Interviewer: What is the target, and where does the binder sit?

Designer: It is an archaeal homolog of the protein translation factor SUI1. The binder, a nanobody, is modelled against a patch of helices and loops that mixes hydrophobic and charged side chains. All structures and binding effects discussed here are computed, not measured.

Interviewer: The target sequence is: MTEIDSLTGLPKELGIGESITKESQRITVRTVKRRYGKLTTLIQGFDKEVNIKDISKKLKSALACGGTVKDSIIELQGNHVEKVKEELIKYGFPKDSISTQR

The starting nanobody is: ELQLVESGGGLVQAGGSLTVSCAASGFTSGINAMGWSRQAPGKERELVAAIFEFNIKNYADTVKGRFTISRDNAKNTLYLQMNSLKPEDTAMYYCAASLSVSVGGRLSGFDYWGQGTQVTVSG

In silico complex, binder last:
Amino acid sequence: MTEIDSLTGLPKELGIGESITKESQRITVRTVKRRYGKLTTLIQGFDKEVNIKDISKKLKSALACGGTVKDSIIELQGNHVEKVKEELIKYGFPKDSISTQR
Amino acid sequence: ELQLVESGGGLVQAGGSLTVSCAASGFTSGINAMGWSRQAPGKERELVAAIFEFNIKNYADTVKGRFTISRDNAKNTLYLQMNSLKPEDTAMYYCAASLSVSVGGRLSGFDYWGQGTQVTVSG
Repeated sequence: MTEIDSLTGLPKELGIGESITKESQRITVRTVKRRYGKLTTLIQGFDKEVNIKDISKKLKSALACGGTVKDSIIELQGNHVEKVKEELIKYGFPKDSISTQR
Repeated sequence: ELQLVESGGGLVQAGGSLTVSCAASGFTSGINAMGWSRQAPGKERELVAAIFEFNIKNYADTVKGRFTISRDNAKNTLYLQMNSLKPEDTAMYYCAASLSVSVGGRLSGFDYWGQGTQVTVSG
């Protein structure tokens, strides 16, 4: 049975359900501790064709935080793991392609 | 009002390639996402590919590695390059577009659909 995902508007077999088997597309969102106990949110695993600089810019604006892109990794100041996952889903990444680490 | 017109369908032999196109006209500046679905006789409609903001692309497992979605924003045209075609790819292919840009009371999803273009794979 094919149902439309109310969050993305796509059938589950395309972008929501188990259609995440593309080998190179597994987004990881995690927090690392920097000097003086400051937290940084790291986002990695983007396909090369994805415009990660524009994603970084939009995330910084939406989260009102600083950040940078280095070596295809987006670094955001602070602990934003949950909000980043929410934003990436809005941008079109399937929910099951995004892994969060605690 | 946004209109979507598909073209490029036709008859092709198994193992062959075909590109279908979708020309968007009218109000195109609000398009958030575009995609392709297909429906074979007696089967449920299935989305096969979608392209989102930031060039994010998703594919159904059944076409992964064989189909490539792309978009030419200057021409307001969406493409689906279909390689290594199989008889089970035979279907009416529909172009779709979404203008949804918010959360809350608005749904993300495809709001506009074309009339379709037939792809038939023989052999």

How do they meet?

Designer: Mostly through CDR2. With each chain numbered sequentially, not by an antibody scheme, binder residues Phe52 to Asn58 lie against two target stretches, Glu49 to Lys58 and Tyr91 to Pro94. In the binder's framework, Leu47 rests on target Leu14. Each mutant is compared with the parent sequence, meaning the best design so far.

Interviewer: Binder Phe54 lies against target Asp54, Ile55, Lys58 and Tyr91, and its backbone hydrogen-bonds to that of target Asn51. What does Phe54Lys do?

Designer: Computed binding goes down sharply, and the mutant has no reliable placement on the target. A flexible, charged chain probably cannot replace the ring's broad hydrophobic surface, and it may also repel target Lys58.

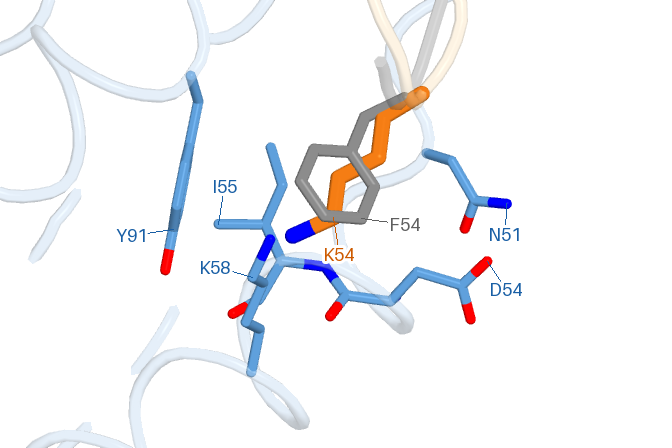
Phe54Lys overlaid on the parent's pose, with the old side chain gray, the new one orange, and target Asn51, Asp54, Ile55, Lys58 and Tyr91 blue. The close-ups each come from a single predicted structure, whose polar contacts are dashed; the text counts only contacts that most of the models share.

Interviewer: In the binder's CDR3, Ser108 has no consistent partner. What about Ser108Asp?

Designer: Computed binding stays about level, so the edit is not kept. The binder shifts, but aspartate finds no lasting contact either, which may be why the charge matters little.

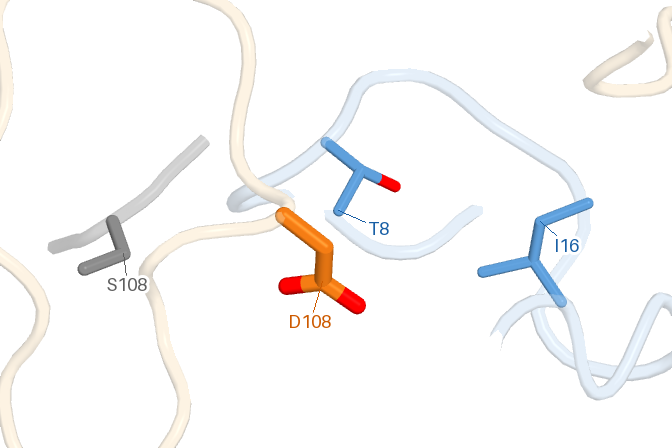
Ser108Asp near target Thr8 and Ile16, with the old binder overlaid on the new pose.

Interviewer: And Phe54Leu, replacing the ring that meets target Ile55 and Tyr91?

Designer: That is predicted to diminish binding, and no dependable arrangement emerges. Leucine is hydrophobic but smaller and not flat, which suggests that this spot needs shape as well as greasiness.

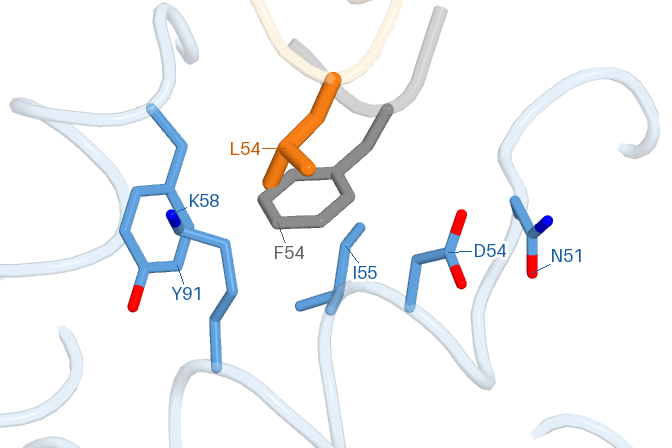
Phe54Leu among target Asn51, Asp54, Ile55, Lys58 and Tyr91.

Interviewer: Binder Asn55 hydrogen-bonds to the backbone of target Glu49. How does Asn55Tyr fare?

Designer: It is computed to be unfavorable, leaving the binder's position uncertain. A short amide can reach a nearby backbone in a way that a long, rigid tyrosine probably cannot.

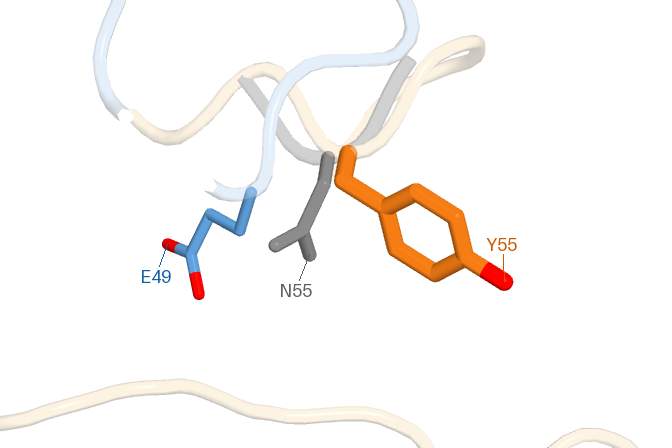
Asn55Tyr beside target Glu49.

Interviewer: Phe54Tyr adds a hydroxyl to the ring lying against target Ile55 and Tyr91. What follows?

Designer: Computed binding goes down, with no trustworthy model of the complex. An aromatic ring alone seems insufficient. The hydroxyl may crowd the site, or be buried without a hydrogen-bond partner to replace water.

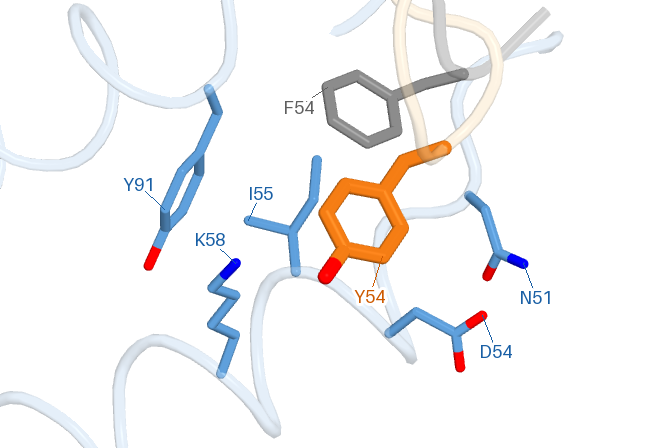
Phe54Tyr with target Asn51, Asp54, Ile55, Lys58 and Tyr91.

Interviewer: Binder Glu53 forms a salt bridge with target Lys58. What happens with Glu53Tyr?

Designer: The edit is predicted to diminish binding, and the mutant cannot be placed with confidence. Either the lost charge or the added bulk could be responsible; this mutant alone cannot separate them.

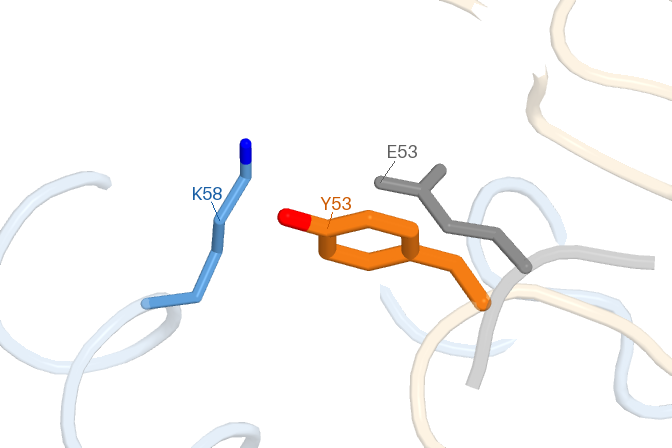
Glu53Tyr beside target Lys58.

Interviewer: And Glu53Ile, replacing the same partner of target Lys58?

Designer: Computed binding hardly changes, so the parent sequence stays. The binder moves, and isoleucine settles against target Tyr91. The salt bridge therefore looks replaceable, perhaps by hydrophobic contact, and tyrosine's trouble more likely involves its size or shape.

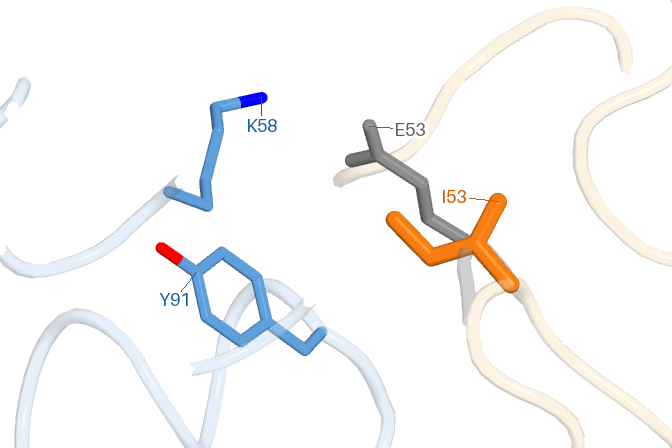
Glu53Ile with target Lys58 and Tyr91.

Interviewer: Binder Leu107, in CDR3, makes no lasting contact. What does Leu107Ile do?

Designer: It is computed to be roughly neutral and is set aside. Isoleucine also lacks a steady partner. The binder repositions and its Lys64 gains a hydrogen bond to target Ser24, so an added contact need not bring a predicted gain.

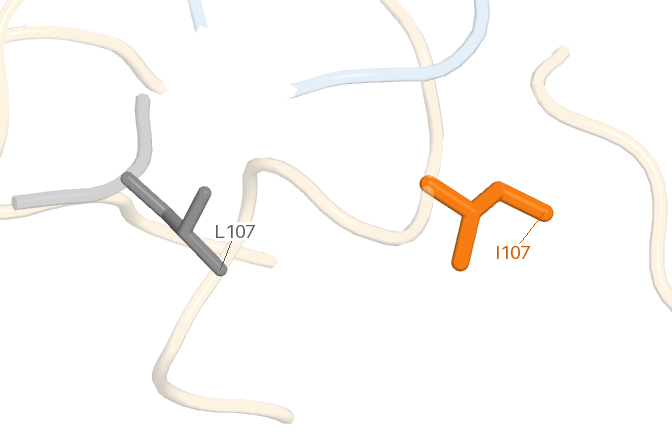
Leu107Ile, with the old binder overlaid on the new pose and no target residue close enough to draw.

Interviewer: Back in CDR2, binder Ile56 leans on target Tyr91 and Phe93. How about Ile56Val?

Designer: Computed binding goes up, and this mutant becomes the parent sequence. The binder shifts, with valine against target Gly92 and Phe93. Valine keeps the branched, hydrophobic character with one carbon fewer, which may let CDR2 fit this target loop more comfortably.

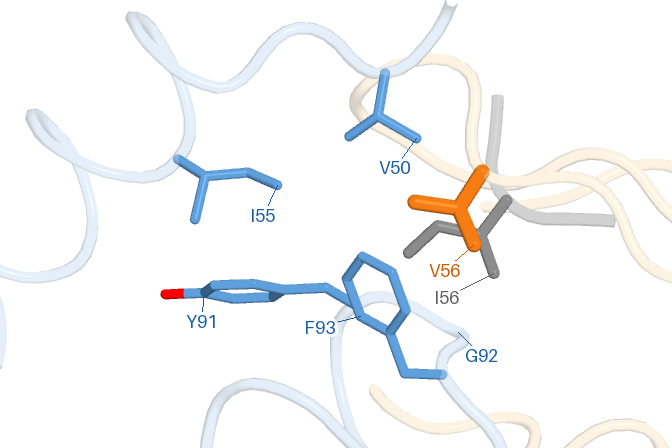
Ile56Val among target Val50, Ile55, Tyr91, Gly92 and Phe93.

Interviewer: Binder Ser102, in CDR3, just grazes target Lys90. What comes of Ser102Gly?

Designer: Predicted binding is much the same, so serine stays. In a shifted arrangement, the glycine backbone hydrogen-bonds to that of target Lys90. The cost of ordering a more flexible loop may offset that bond.

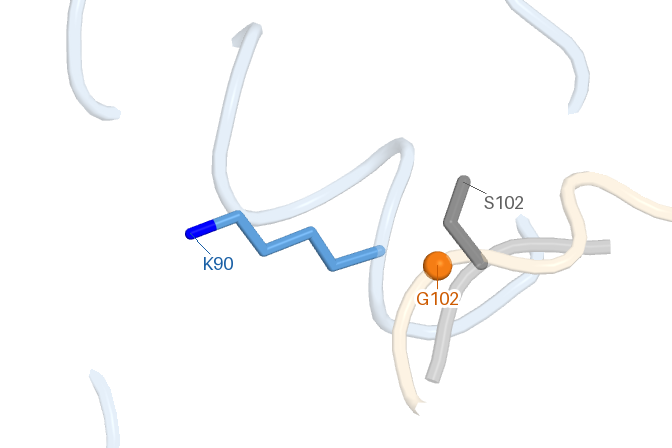
Ser102Gly beside target Lys90.

Interviewer: In this parent sequence, binder Ser108 brushes target Thr8. What about Ser108Tyr?

Designer: Computed binding holds about steady, and the edit is dropped. The binder moves, but the ring finds no regular partner, so its extra surface apparently goes unused.

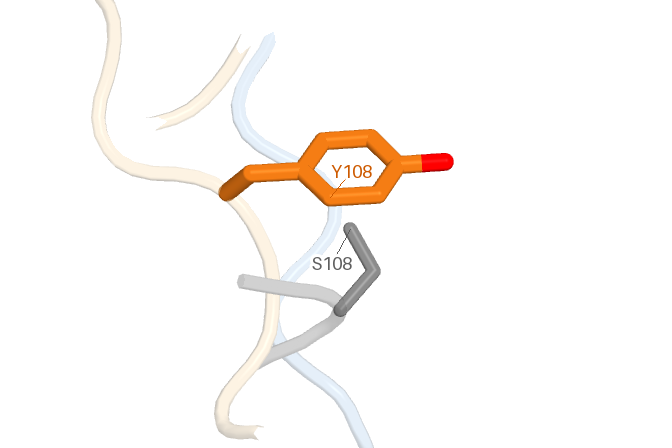
Ser108Tyr, with the old binder overlaid on the new pose and no target residue within drawing range.

Interviewer: Binder Arg106, also in CDR3, only skims target Thr8. What does Arg106Tyr give?

Designer: There is no clear change in computed binding, and arginine remains. The binder adjusts and tyrosine rests on target Ile16. That is a reasonable hydrophobic pairing, and the contacts do not explain why it adds nothing.

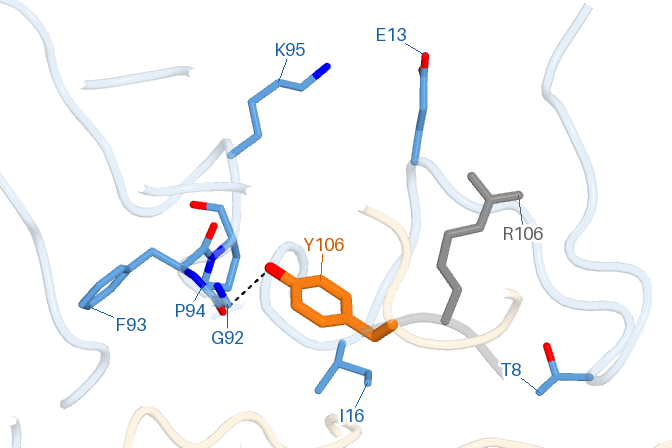
Arg106Tyr with nearby target residues including Thr8, Glu13, Ile16 and Pro94.

Interviewer: Phe54Gly removes the side chain that meets target Asp54, Ile55, Lys58 and Tyr91. What is the prediction?

Designer: It is computed to be strongly unfavorable, with no convincing placement of the binder. Glycine could in principle keep the backbone bond to target Asn51, so the loss probably reflects the missing ring, perhaps along with a looser CDR2.

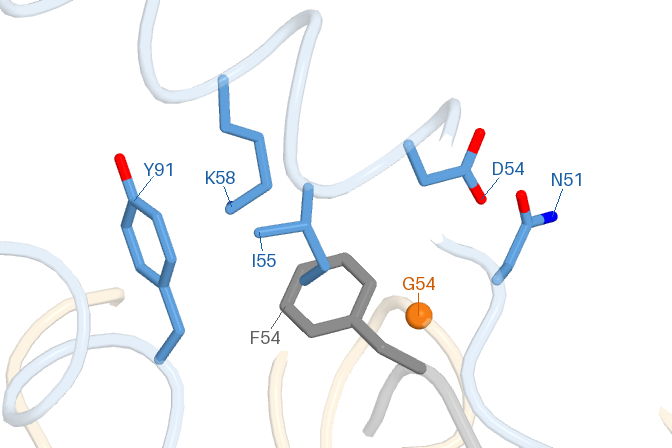
Phe54Gly among target Asn51, Asp54, Ile55, Lys58 and Tyr91.

Interviewer: What about Ser108Leu, where serine lightly touches target Thr8?

Designer: Predicted binding is essentially unchanged, and the parent sequence stands. Although the binder shifts, leucine also only grazes target Thr8, probably burying too little surface to matter.

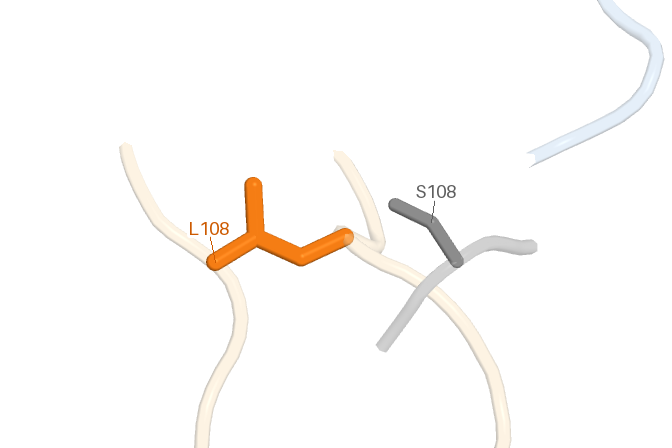
Ser108Leu, with the old binder overlaid on the new pose and no target residue near enough to show.

Interviewer: And Ser108Thr, at that same glancing contact with target Thr8?

Designer: It is computed to be about neutral and is not carried forward. The binder moves, and threonine holds no stable contact. With acidic, aromatic, aliphatic and small polar replacements all alike, this position seems to contribute little in these parent sequences.

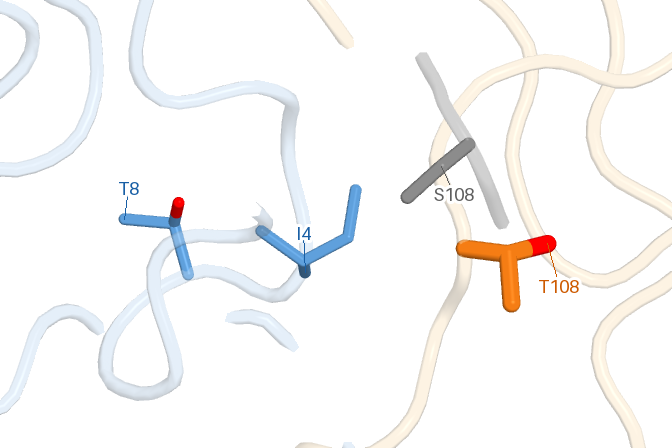
Ser108Thr near target Ile4 and Thr8.

Interviewer: With Val56 in the binder, its Asn55 still bonds to the backbone of target Glu49. What does Asn55Tyr do here?

Designer: Computed binding goes down steeply, and the complex has no reliable arrangement. Tyrosine is unfavorable in both backgrounds, which supports the inference that this position needs a compact hydrogen-bonding group.

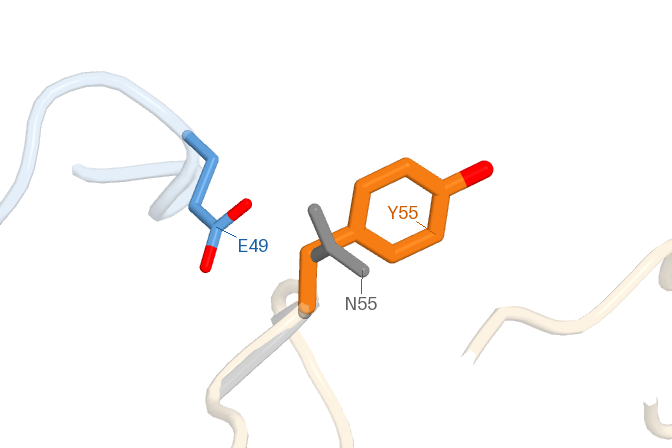
Asn55Tyr overlaid on the parent's pose, beside target Glu49.

Interviewer: Binder Gly105, in CDR3, has no regular contact with the target. How does Gly105Asn fare?

Designer: It is predicted to boost binding and joins the parent sequence. The binder shifts, and Asn105 makes a backbone-to-backbone hydrogen bond with target Ile16 while also bonding to the backbone of target Gly92. Elsewhere, binder Asn58 now meets target Ile16, and binder Arg106 meets target Gly15. Asparagine may help by bridging two target loops, and by restraining CDR3 more than glycine does.

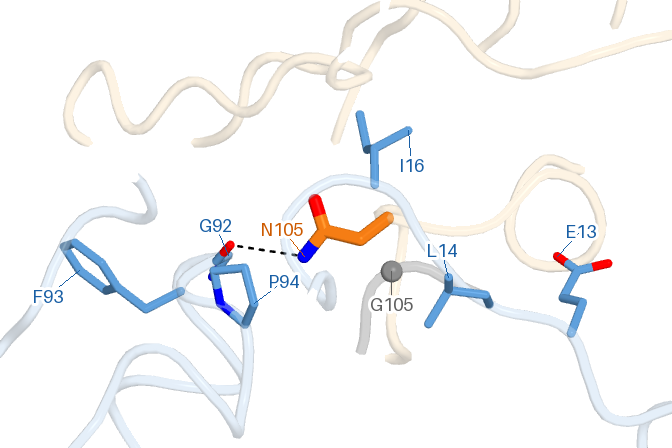
Gly105Asn among target Glu13, Leu14, Ile16, Gly92, Phe93 and Pro94.

Interviewer: Which design comes out best overall?

Designer: The one carrying Ile56Val+Gly105Asn. Its computed binding is far above that of the start, and its modelled interface is moderately confident.

Its sequence is: ELQLVESGGGLVQAGGSLTVSCAASGFTSGINAMGWSRQAPGKERELVAAIFEFNVKNYADTVKGRFTISRDNAKNTLYLQMNSLKPEDTAMYYCAASLSVSVGNRLSGFDYWGQGTQVTVSG

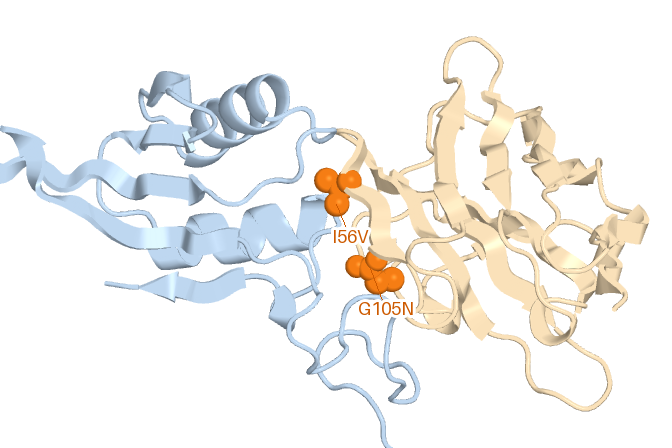
The whole final complex, with the target pale blue, the binder pale orange and the side chains of Ile56Val+Gly105Asn as orange spheres.

Interviewer: So what does this target want from a binder?

Designer: The predictions favor a closely fitted CDR2 built around binder Phe54, whose ring lies against the target's helical Asp54, Ile55, Lys58 and Tyr91. Beside it they favor compact side chains: asparagine at binder position 55 to reach the backbone of target Glu49, and valine over isoleucine at 56 to fit target Gly92 and Phe93.

Other modelled contacts are untested by edits. Binder Phe52 rests on target Tyr91 and Gly92, binder Lys57 forms a salt bridge with target Glu49, binder Asn58 bonds to the backbone of target Gly92, and binder Leu47 meets target Ile16.

In CDR3, the predictions favor asparagine at 105, bonding to exposed target backbone. In the best design, binder Arg106 also pairs with target Glu18 through a salt bridge, and binder Arg106, Leu107 and Ser108 all hydrogen-bond to target Glu13. The neutral edits at those positions all come before Gly105Asn, so that tolerance may no longer hold.

Interviewer: And what should a designer avoid?

Designer: The predictions disfavor replacing binder Phe54, even with leucine or tyrosine and especially with lysine or glycine. They also disfavor tyrosine at binder positions 53 and 55, although 53 accepts isoleucine. Overall, they favor keeping the phenylalanine anchor, avoiding extra bulk beside it, and meeting the target's loop backbones with short polar side chains.